The starting design was a nanobody of 115 residues, modelled against a bacterial MerR family transcriptional regulator with its CDR2 lying along a target strand beside an acidic helix. All structures and binding effects described here were computed, and however plausible, none was measured.

Target sequence: MRGKRFLLARIREEEERQLALGELARLAETTEAMVREYCEMGLLGEEVREIGPDIRFDEGALFLVRRIEQLRIEYGVSASGAGLVLDLAARVEELEQEIRSLREALGR

Starting nanobody sequence: EVQLVESGGGLVQAGESLRLSCAASGSLFGVKSMGWYRQPPGKQREGVAAILSSGVKLYAESVKGRFAISKANAKNTVYLQMNSLRPEDTAVYYCKVKIGYRSYWGQGTQVTVSS

Computed backbone of the complex, before any changes:
């Protein structure tokens, strides 16, 4: 049912949506137990404990959970291995941003 | 050493908006998250919102749909847009930055919402 994931409608709602854990699991096509496991492992942030049991997630969390699921299913990576891959991806993005900032400072 | 400076607090009427800012400076390599916490009068400090290095945003249910966290990476500054403020949002708001295993806190900024 590819039409259920129409990107245009999701882009408009993404800017305003804050998802409960159950909604996150449903939209990511996984279970609440799996999302809780990712939270316990710190893959969705250790801040979950500090904010409380009725925490809300933005659409970024949906994409992150889908990426974790893809790594596990397509590449056979453990949940902890997926965490490492995601940490490295975040670091690459930081470095790319730093490169853009330096280029702007140099006028290039 | 890490220094955090909050600003933007004040006295407002219920239904109004405020925007809090937290500028981070110092040794900021390896920031894992930045967030906002608040301590209402006579209560313990509670988490309000956080933004992770991955870009994921987290919110307390009590501020769902009213507050929005954002980050200006080039400025190492995190913001909290607070809309539709209520008297129960009255608190000292603190910025927190997590780097490695350590957490750093700002001095706090007072937000008072009168009915």

With each chain numbered sequentially, binder Lys57 and Tyr59 formed backbone hydrogen bonds with target Asp58 and Arg56. Between them, binder Leu58 rested on target Glu47, Ile55 and Phe57. Along the helix, binder Tyr37 and Lys96 engaged target Glu50.

Round 1 changed binder serine 33 to histidine, leucine 52 to tryptophan, lysine 57 to arginine and leucine 58 to valine. The old residues had contacted target Glu47, Gly45, Asp58 and Phe57, respectively. The variant scored far below the starting baseline. It could not be placed reliably, so no single mutation could be blamed.

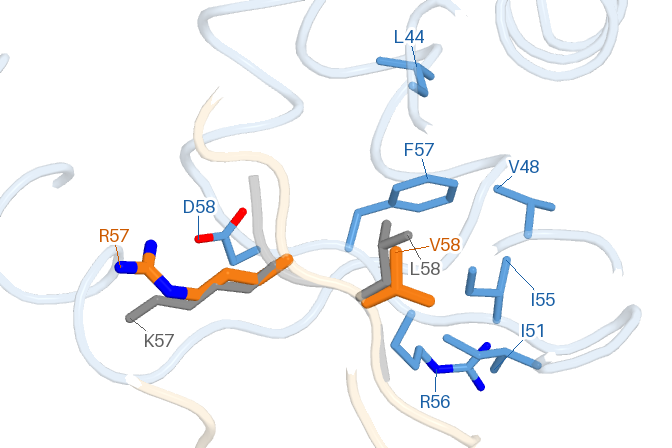
Leucine 58 to valine and lysine 57 to arginine on the earlier pose, with old side chains gray, new ones orange, and target residues including Phe57 and Asp58 blue. These views use one predicted model apiece and draw its polar contacts as dashes; the description keeps to bonds found in a majority of the models.

Round 2 combined phenylalanine 29 to leucine, valine 31 to leucine, leucine 58 to threonine and lysine 96 to tyrosine, at positions facing target Arg91, Glu94, Phe57 and Glu50. Predicted binding was greatly reduced. No dependable pose emerged, perhaps because hydrophobic packing and a salt bridge were sacrificed together.

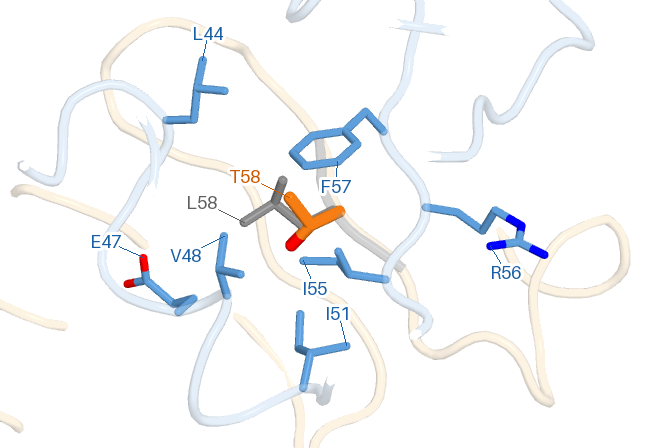
Leucine 58 to threonine, overlaid on the earlier pose near target Ile55 and Phe57.

Round 3 introduced serine 33 to glutamate, leucine 52 to arginine, lysine 57 to histidine and tyrosine 59 to tryptophan, replacing contacts with target Glu47, Gly45, Asp58 and Gln18. The set was predicted to weaken binding severely. Its pose was uncertain, though repulsion between the new glutamate and target Glu47 may have contributed.

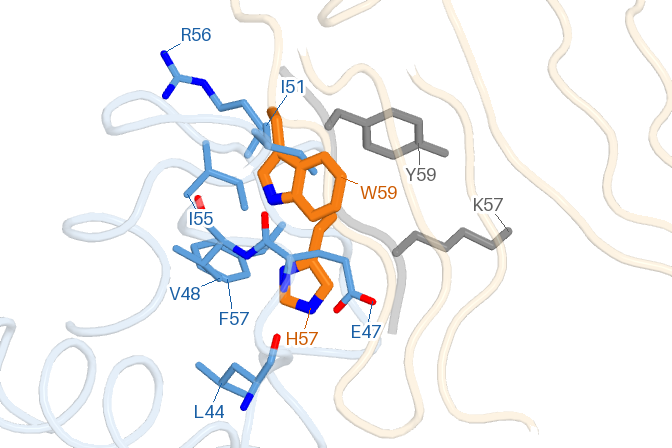
Lysine 57 to histidine and tyrosine 59 to tryptophan on the earlier pose, near target Arg56 and Phe57.

Round 4 paired valine 31 to leucine with lysine 98 to arginine. The valine had grazed target Glu94, and the lysine had formed a salt bridge with target Glu46. Predicted binding improved, and both mutations entered the baseline. Binder Leu31 made no lasting contact, whereas Arg98 bridged target Glu46 and Glu47, and binder Leu58 gained target Val48. Arginine's broad charged group probably suited the adjacent carboxylates, although its effect was not isolated.

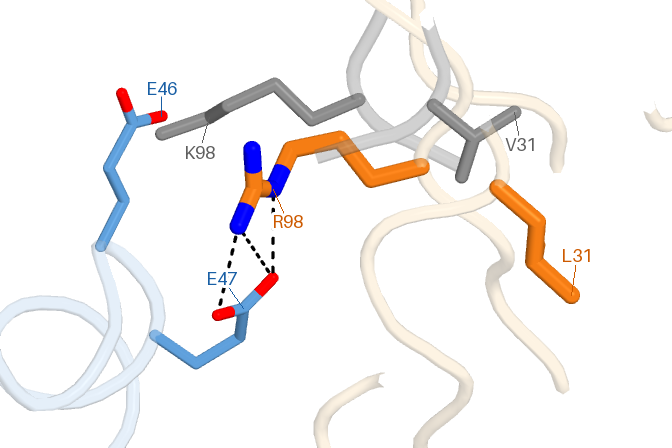
Lysine 98 to arginine and valine 31 to leucine, with target Glu46 and Glu47.

Round 5 changed leucine 58 to phenylalanine within a pocket lined by target Glu47, Val48, Ile51, Ile55 and Phe57. It scored far below the baseline. The ring reached target Leu44 but lost Glu47 and Ile51, suggesting that shape mattered as well as hydrophobicity.

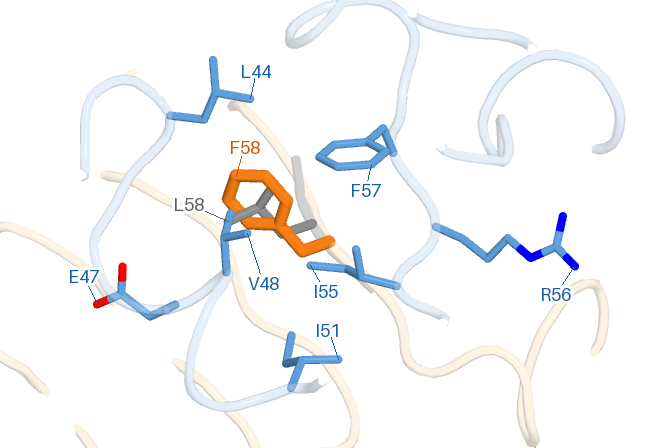
Leucine 58 to phenylalanine among target Leu44, Val48, Ile55 and Phe57.

Round 6 brought serine 33 to isoleucine, alanine 50 to leucine, leucine 58 to valine and arginine 98 to lysine, all at positions touching target Glu47. Predicted binding was reduced. Binder Leu50 gained target Ile51, but binder Ile33 lacked serine's hydrogen bond and Val58 reached only target Ile55 and Phe57. The underfilled pocket was one plausible cause.

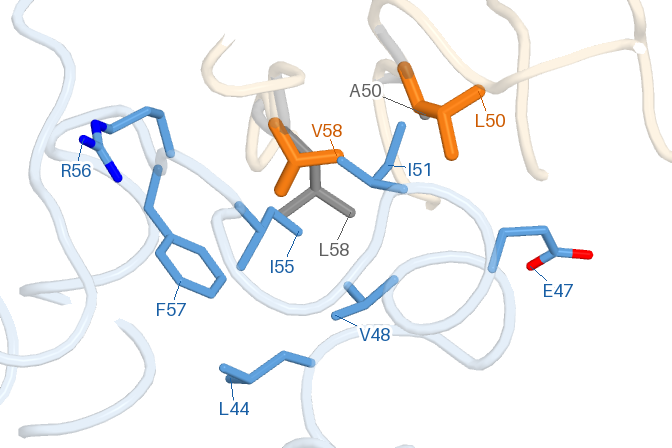
Leucine 58 to valine and alanine 50 to leucine, with target Glu47, Ile51 and Phe57.

In round 7, leucine 58 to tyrosine again replaced the occupant of the hydrophobic pocket. This was predicted to weaken binding sharply. The tyrosine hydrogen-bonded to the backbone of target Leu44 but, like phenylalanine, lost target Glu47 and Ile51. The added bond apparently could not offset a poor fit.

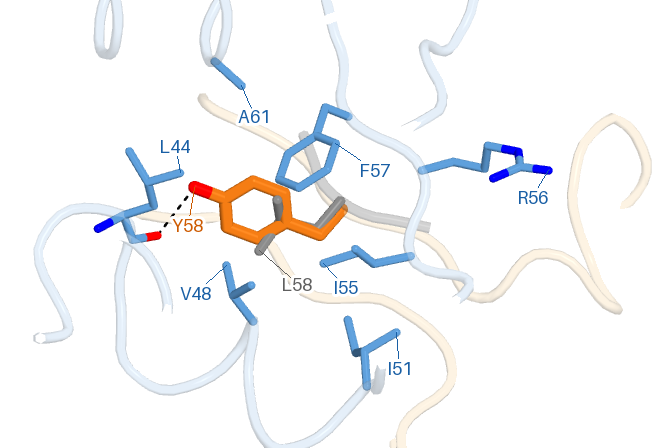
Leucine 58 to tyrosine beside target Leu44, Val48 and Phe57.

Round 8 joined glycine 55 to leucine with tyrosine 59 to aspartate. The glycine had brushed target Asp58, while the tyrosine had contacted target Glu16, Gln18 and Arg56. The variant scored far below the baseline. With no trustworthy pose, lost loop flexibility and charge repulsion remained conjectures.

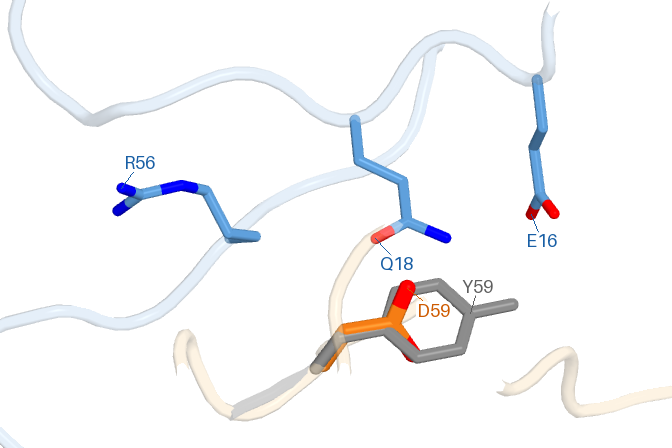
Tyrosine 59 to aspartate on the earlier pose, with target Glu16, Gln18 and Arg56.

Round 9 changed only tyrosine 59 to threonine, facing those same target residues. Predicted binding was essentially unchanged, and tyrosine stayed. The hydrogen bond to target Glu16 disappeared, but contact with Gln18 and backbone pairing with Arg56 survived, suggesting that the ring was dispensable.

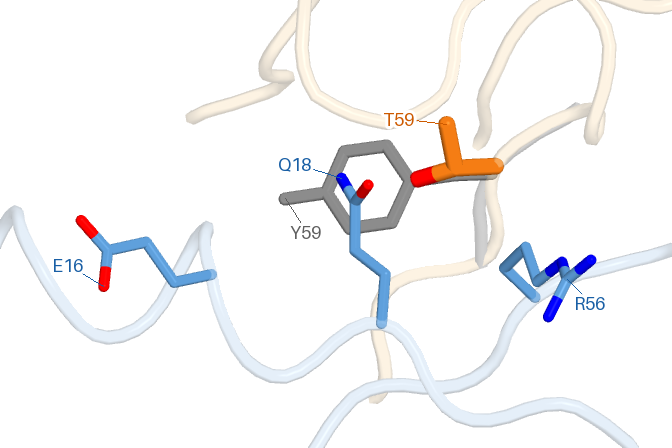
Tyrosine 59 to threonine near target Glu16, Gln18 and Arg56.

Round 10 comprised leucine 28 to asparagine, serine 33 to tyrosine, alanine 50 to arginine and leucine 58 to methionine. Binder Leu28 had lacked a stable partner, while the others had touched target Glu47. Predicted binding fell steeply. The binder's position was unresolved, possibly because larger side chains crowded the helix.

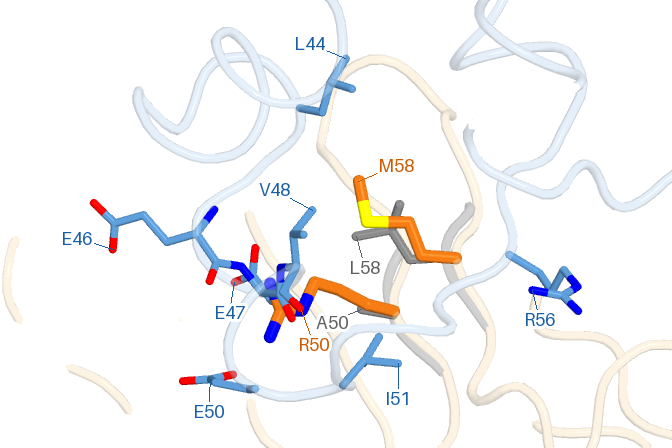
Leucine 58 to methionine and alanine 50 to arginine on the earlier pose, near target Glu47 and Ile51.

Round 11 shortened leucine 52 to valine where it lay against target Gly45. The variant scored above the baseline and replaced it. Valine kept that contact, while binder Val56 lost target Gly60. A compact side chain may have fitted more easily, but the contacts did not explain the gain.

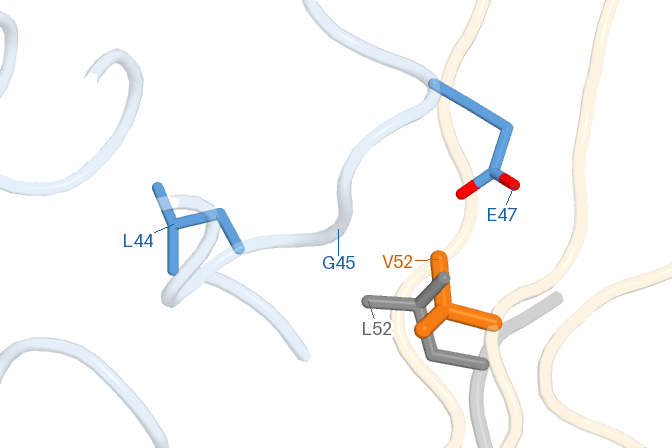
Leucine 52 to valine beside target Leu44, Gly45 and Glu47.

Round 12 tested leucine 58 to valine alone in the pocket between the target's helix and strand. Predicted binding was reduced. Despite new contacts elsewhere, valine lost target Glu47, Val48 and Ile51 and held only Ile55 and Phe57, apparently being too short to span the pocket.

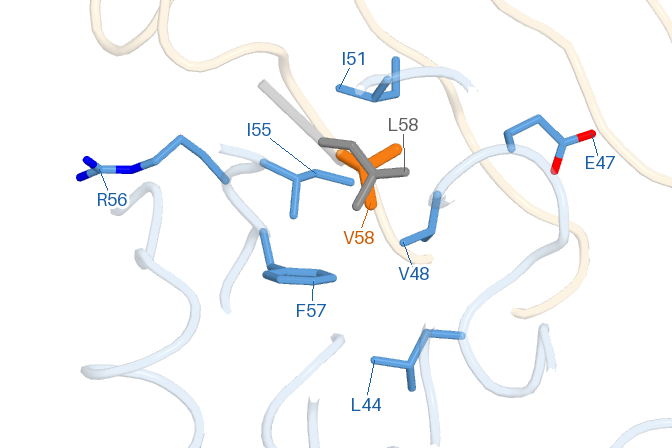
Leucine 58 to valine among target Val48, Ile51, Ile55 and Phe57.

Round 13 combined valine 52 to threonine, against target Gly45, with leucine 58 to glycine in the pocket. The pair was predicted to weaken binding greatly. Both new residues made only glancing contacts, and the emptied pocket probably accounted for much of the loss.

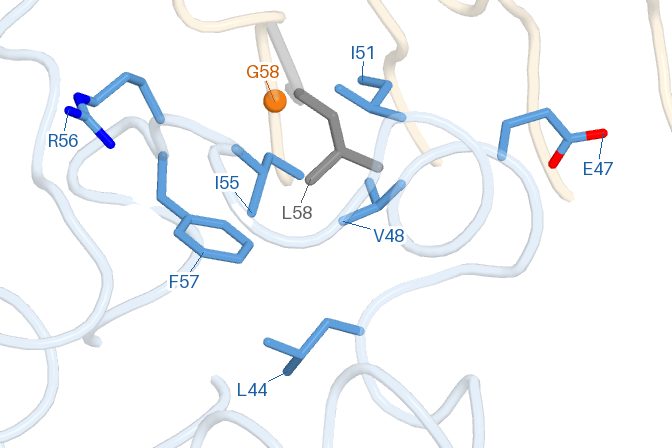
Leucine 58 to glycine, with target Val48, Ile51 and Ile55.

Round 14 changed phenylalanine 29 to leucine, at a position by then only skimming target Arg91. It scored level with the baseline and was not retained. Leucine lightly touched target Arg91 and Glu98, consistent with a peripheral role.

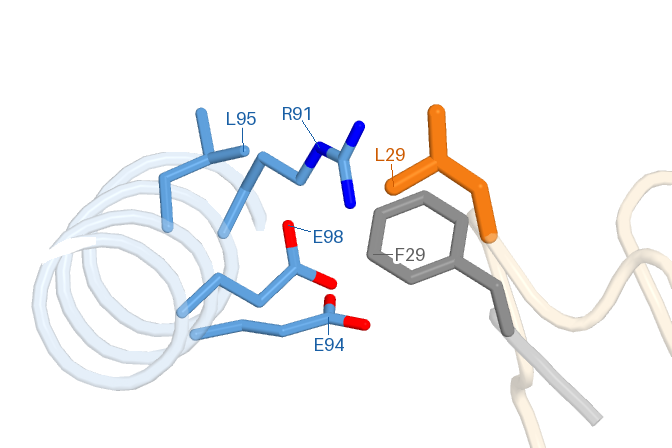
Phenylalanine 29 to leucine near target Arg91 and Glu98.

Round 15 introduced phenylalanine 29 to alanine, serine 33 to alanine, tyrosine 101 to isoleucine and arginine 102 to asparagine. Only the serine had held a firm contact, hydrogen-bonding to target Glu47. The set was predicted to strengthen binding and became the baseline. Binder Ala33 still lay against target Glu47, the other three made no persistent contact, and binder Glu61 gained a backbone hydrogen bond with target Asp54. Serine's hydroxyl thus seemed unnecessary, but no one mutation could be credited.

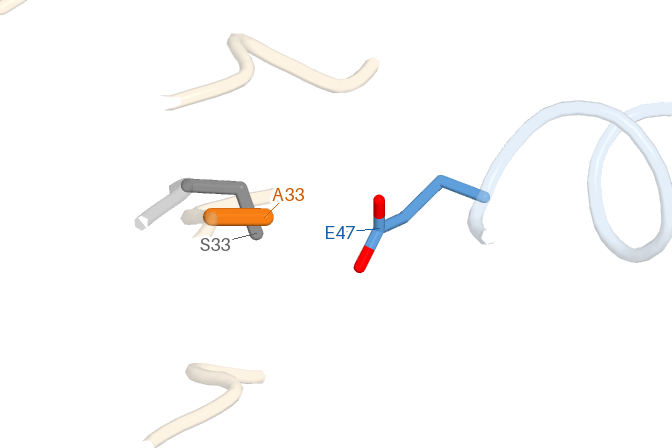
Serine 33 to alanine beside target Glu47.

Round 16 paired alanine 29 to tyrosine with valine 52 to leucine. Only the valine had a regular partner, target Gly45. The variant scored below the baseline. Binder Tyr29 grazed target Arg91, and binder Leu52 added target Leu44. The added contacts did not account for the decline, though it agreed with the earlier preference for valine.

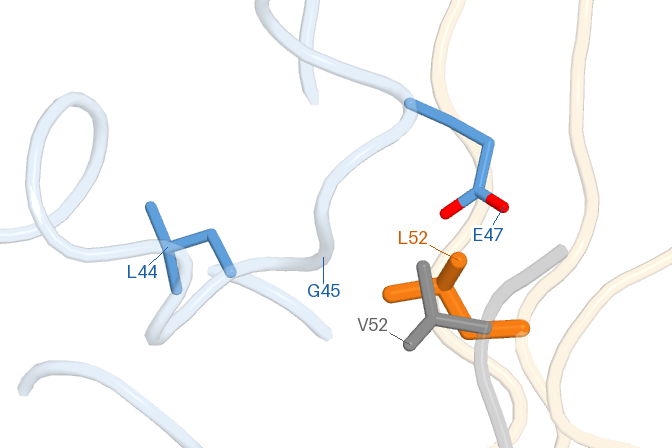
Valine 52 to leucine near target Leu44 and Gly45.

Round 17 changed tyrosine 59 to lysine, against target Gln18 and Arg56. Predicted binding was about the same, and the baseline stood. Lysine preserved both contacts, as threonine had, again implying that backbone pairing mattered more than the ring.

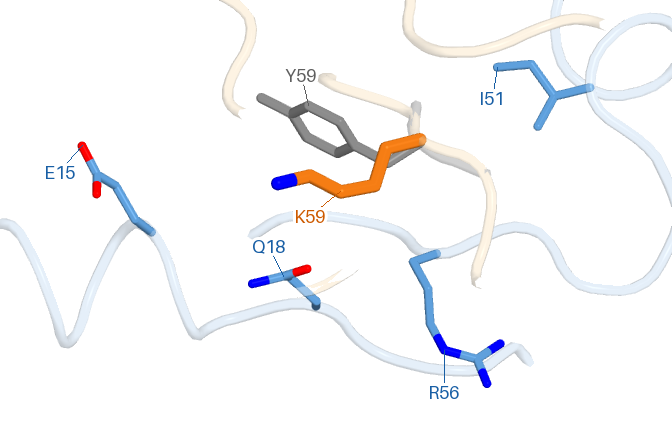
Tyrosine 59 to lysine, with target Gln18 and Arg56.

Round 18 combined tyrosine 59 to methionine with lysine 96 to asparagine, replacing partners of target Gln18 and Glu50. Predicted binding was reduced. Methionine kept only the backbone bond to target Arg56. Target Glu50 gained a backbone bond with binder Gly47 but lost its salt bridge and its hydrogen bond to binder Tyr37, a likely though unisolated cause.

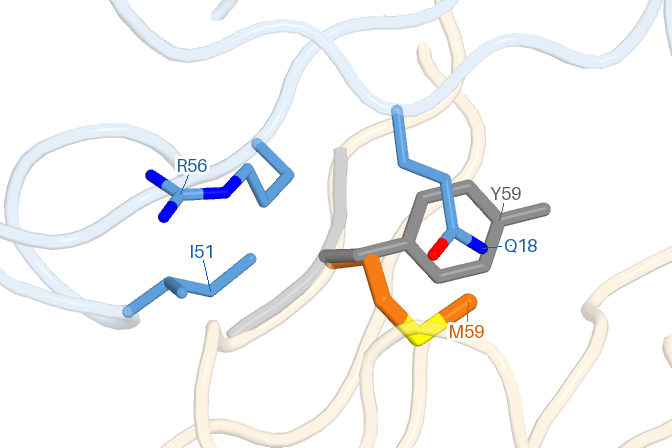
Tyrosine 59 to methionine near target Gln18, Ile51 and Arg56.

Round 19 brought alanine 33 to serine, valine 52 to leucine, arginine 98 to threonine and isoleucine 101 to valine. The first three had contacted the target between Gly45 and Glu47, while the isoleucine had no consistent partner. The variant scored far below the baseline. Serine regained its hydrogen bond and leucine reached target Leu44, but threonine scarcely met target Glu47. Losing arginine's salt bridge probably compounded the cost of leucine at position 52.

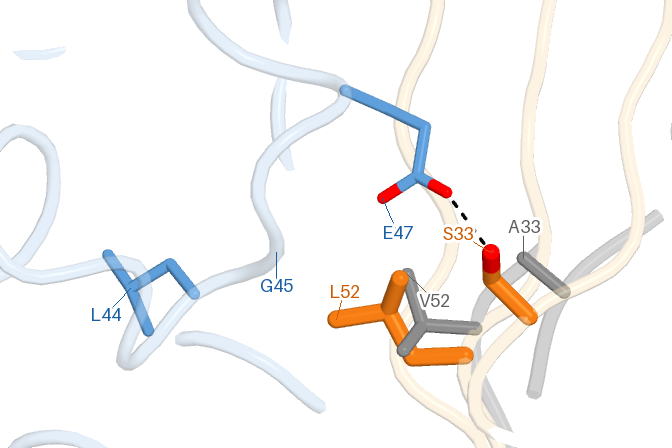
Valine 52 to leucine and alanine 33 to serine, with target Leu44, Gly45 and Glu47.

The best design was that of round 15, which scored far above the start and had a confidently predicted interface. It carried Ala29, Leu31, Ala33, Val52, Arg98, Ile101 and Asn102.

Final nanobody sequence: EVQLVESGGGLVQAGESLRLSCAASGSLAGLKAMGWYRQPPGKQREGVAAIVSSGVKLYAESVKGRFAISKANAKNTVYLQMNSLRPEDTAVYYCKVRIGINSYWGQGTQVTVSS

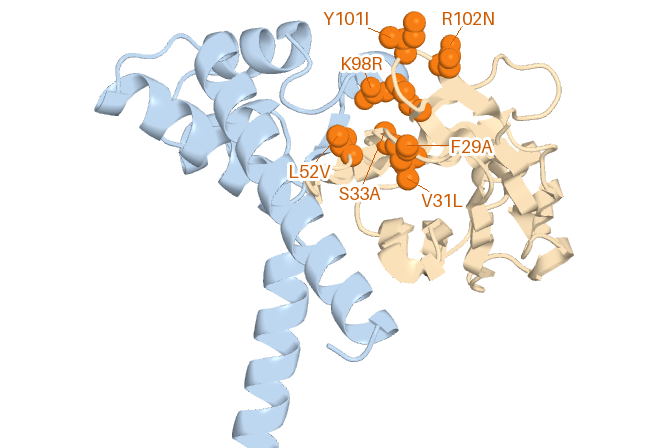
The final complex, with the target pale blue, the binder pale orange and side chains differing from the start as orange spheres.

Overall, the predictions favored a binder that paired its backbone at positions 57 and 59 with the target strand and filled the adjoining pocket with Leu58. Against the acidic helix, they favored positive charge from binder Lys96 and Arg98, a hydrogen bond from Tyr37, and compact residues at 33, 50 and 52, although of these only Val52 was tested alone. Binder position 29 tolerated leucine or alanine, and position 59 tolerated threonine or lysine. The clearest changes to avoid were aromatic or shorter residues at binder position 58, followed, on the evidence of combined mutations, by added bulk or negative charge near target Glu47 and removal of the salt bridges to the helix.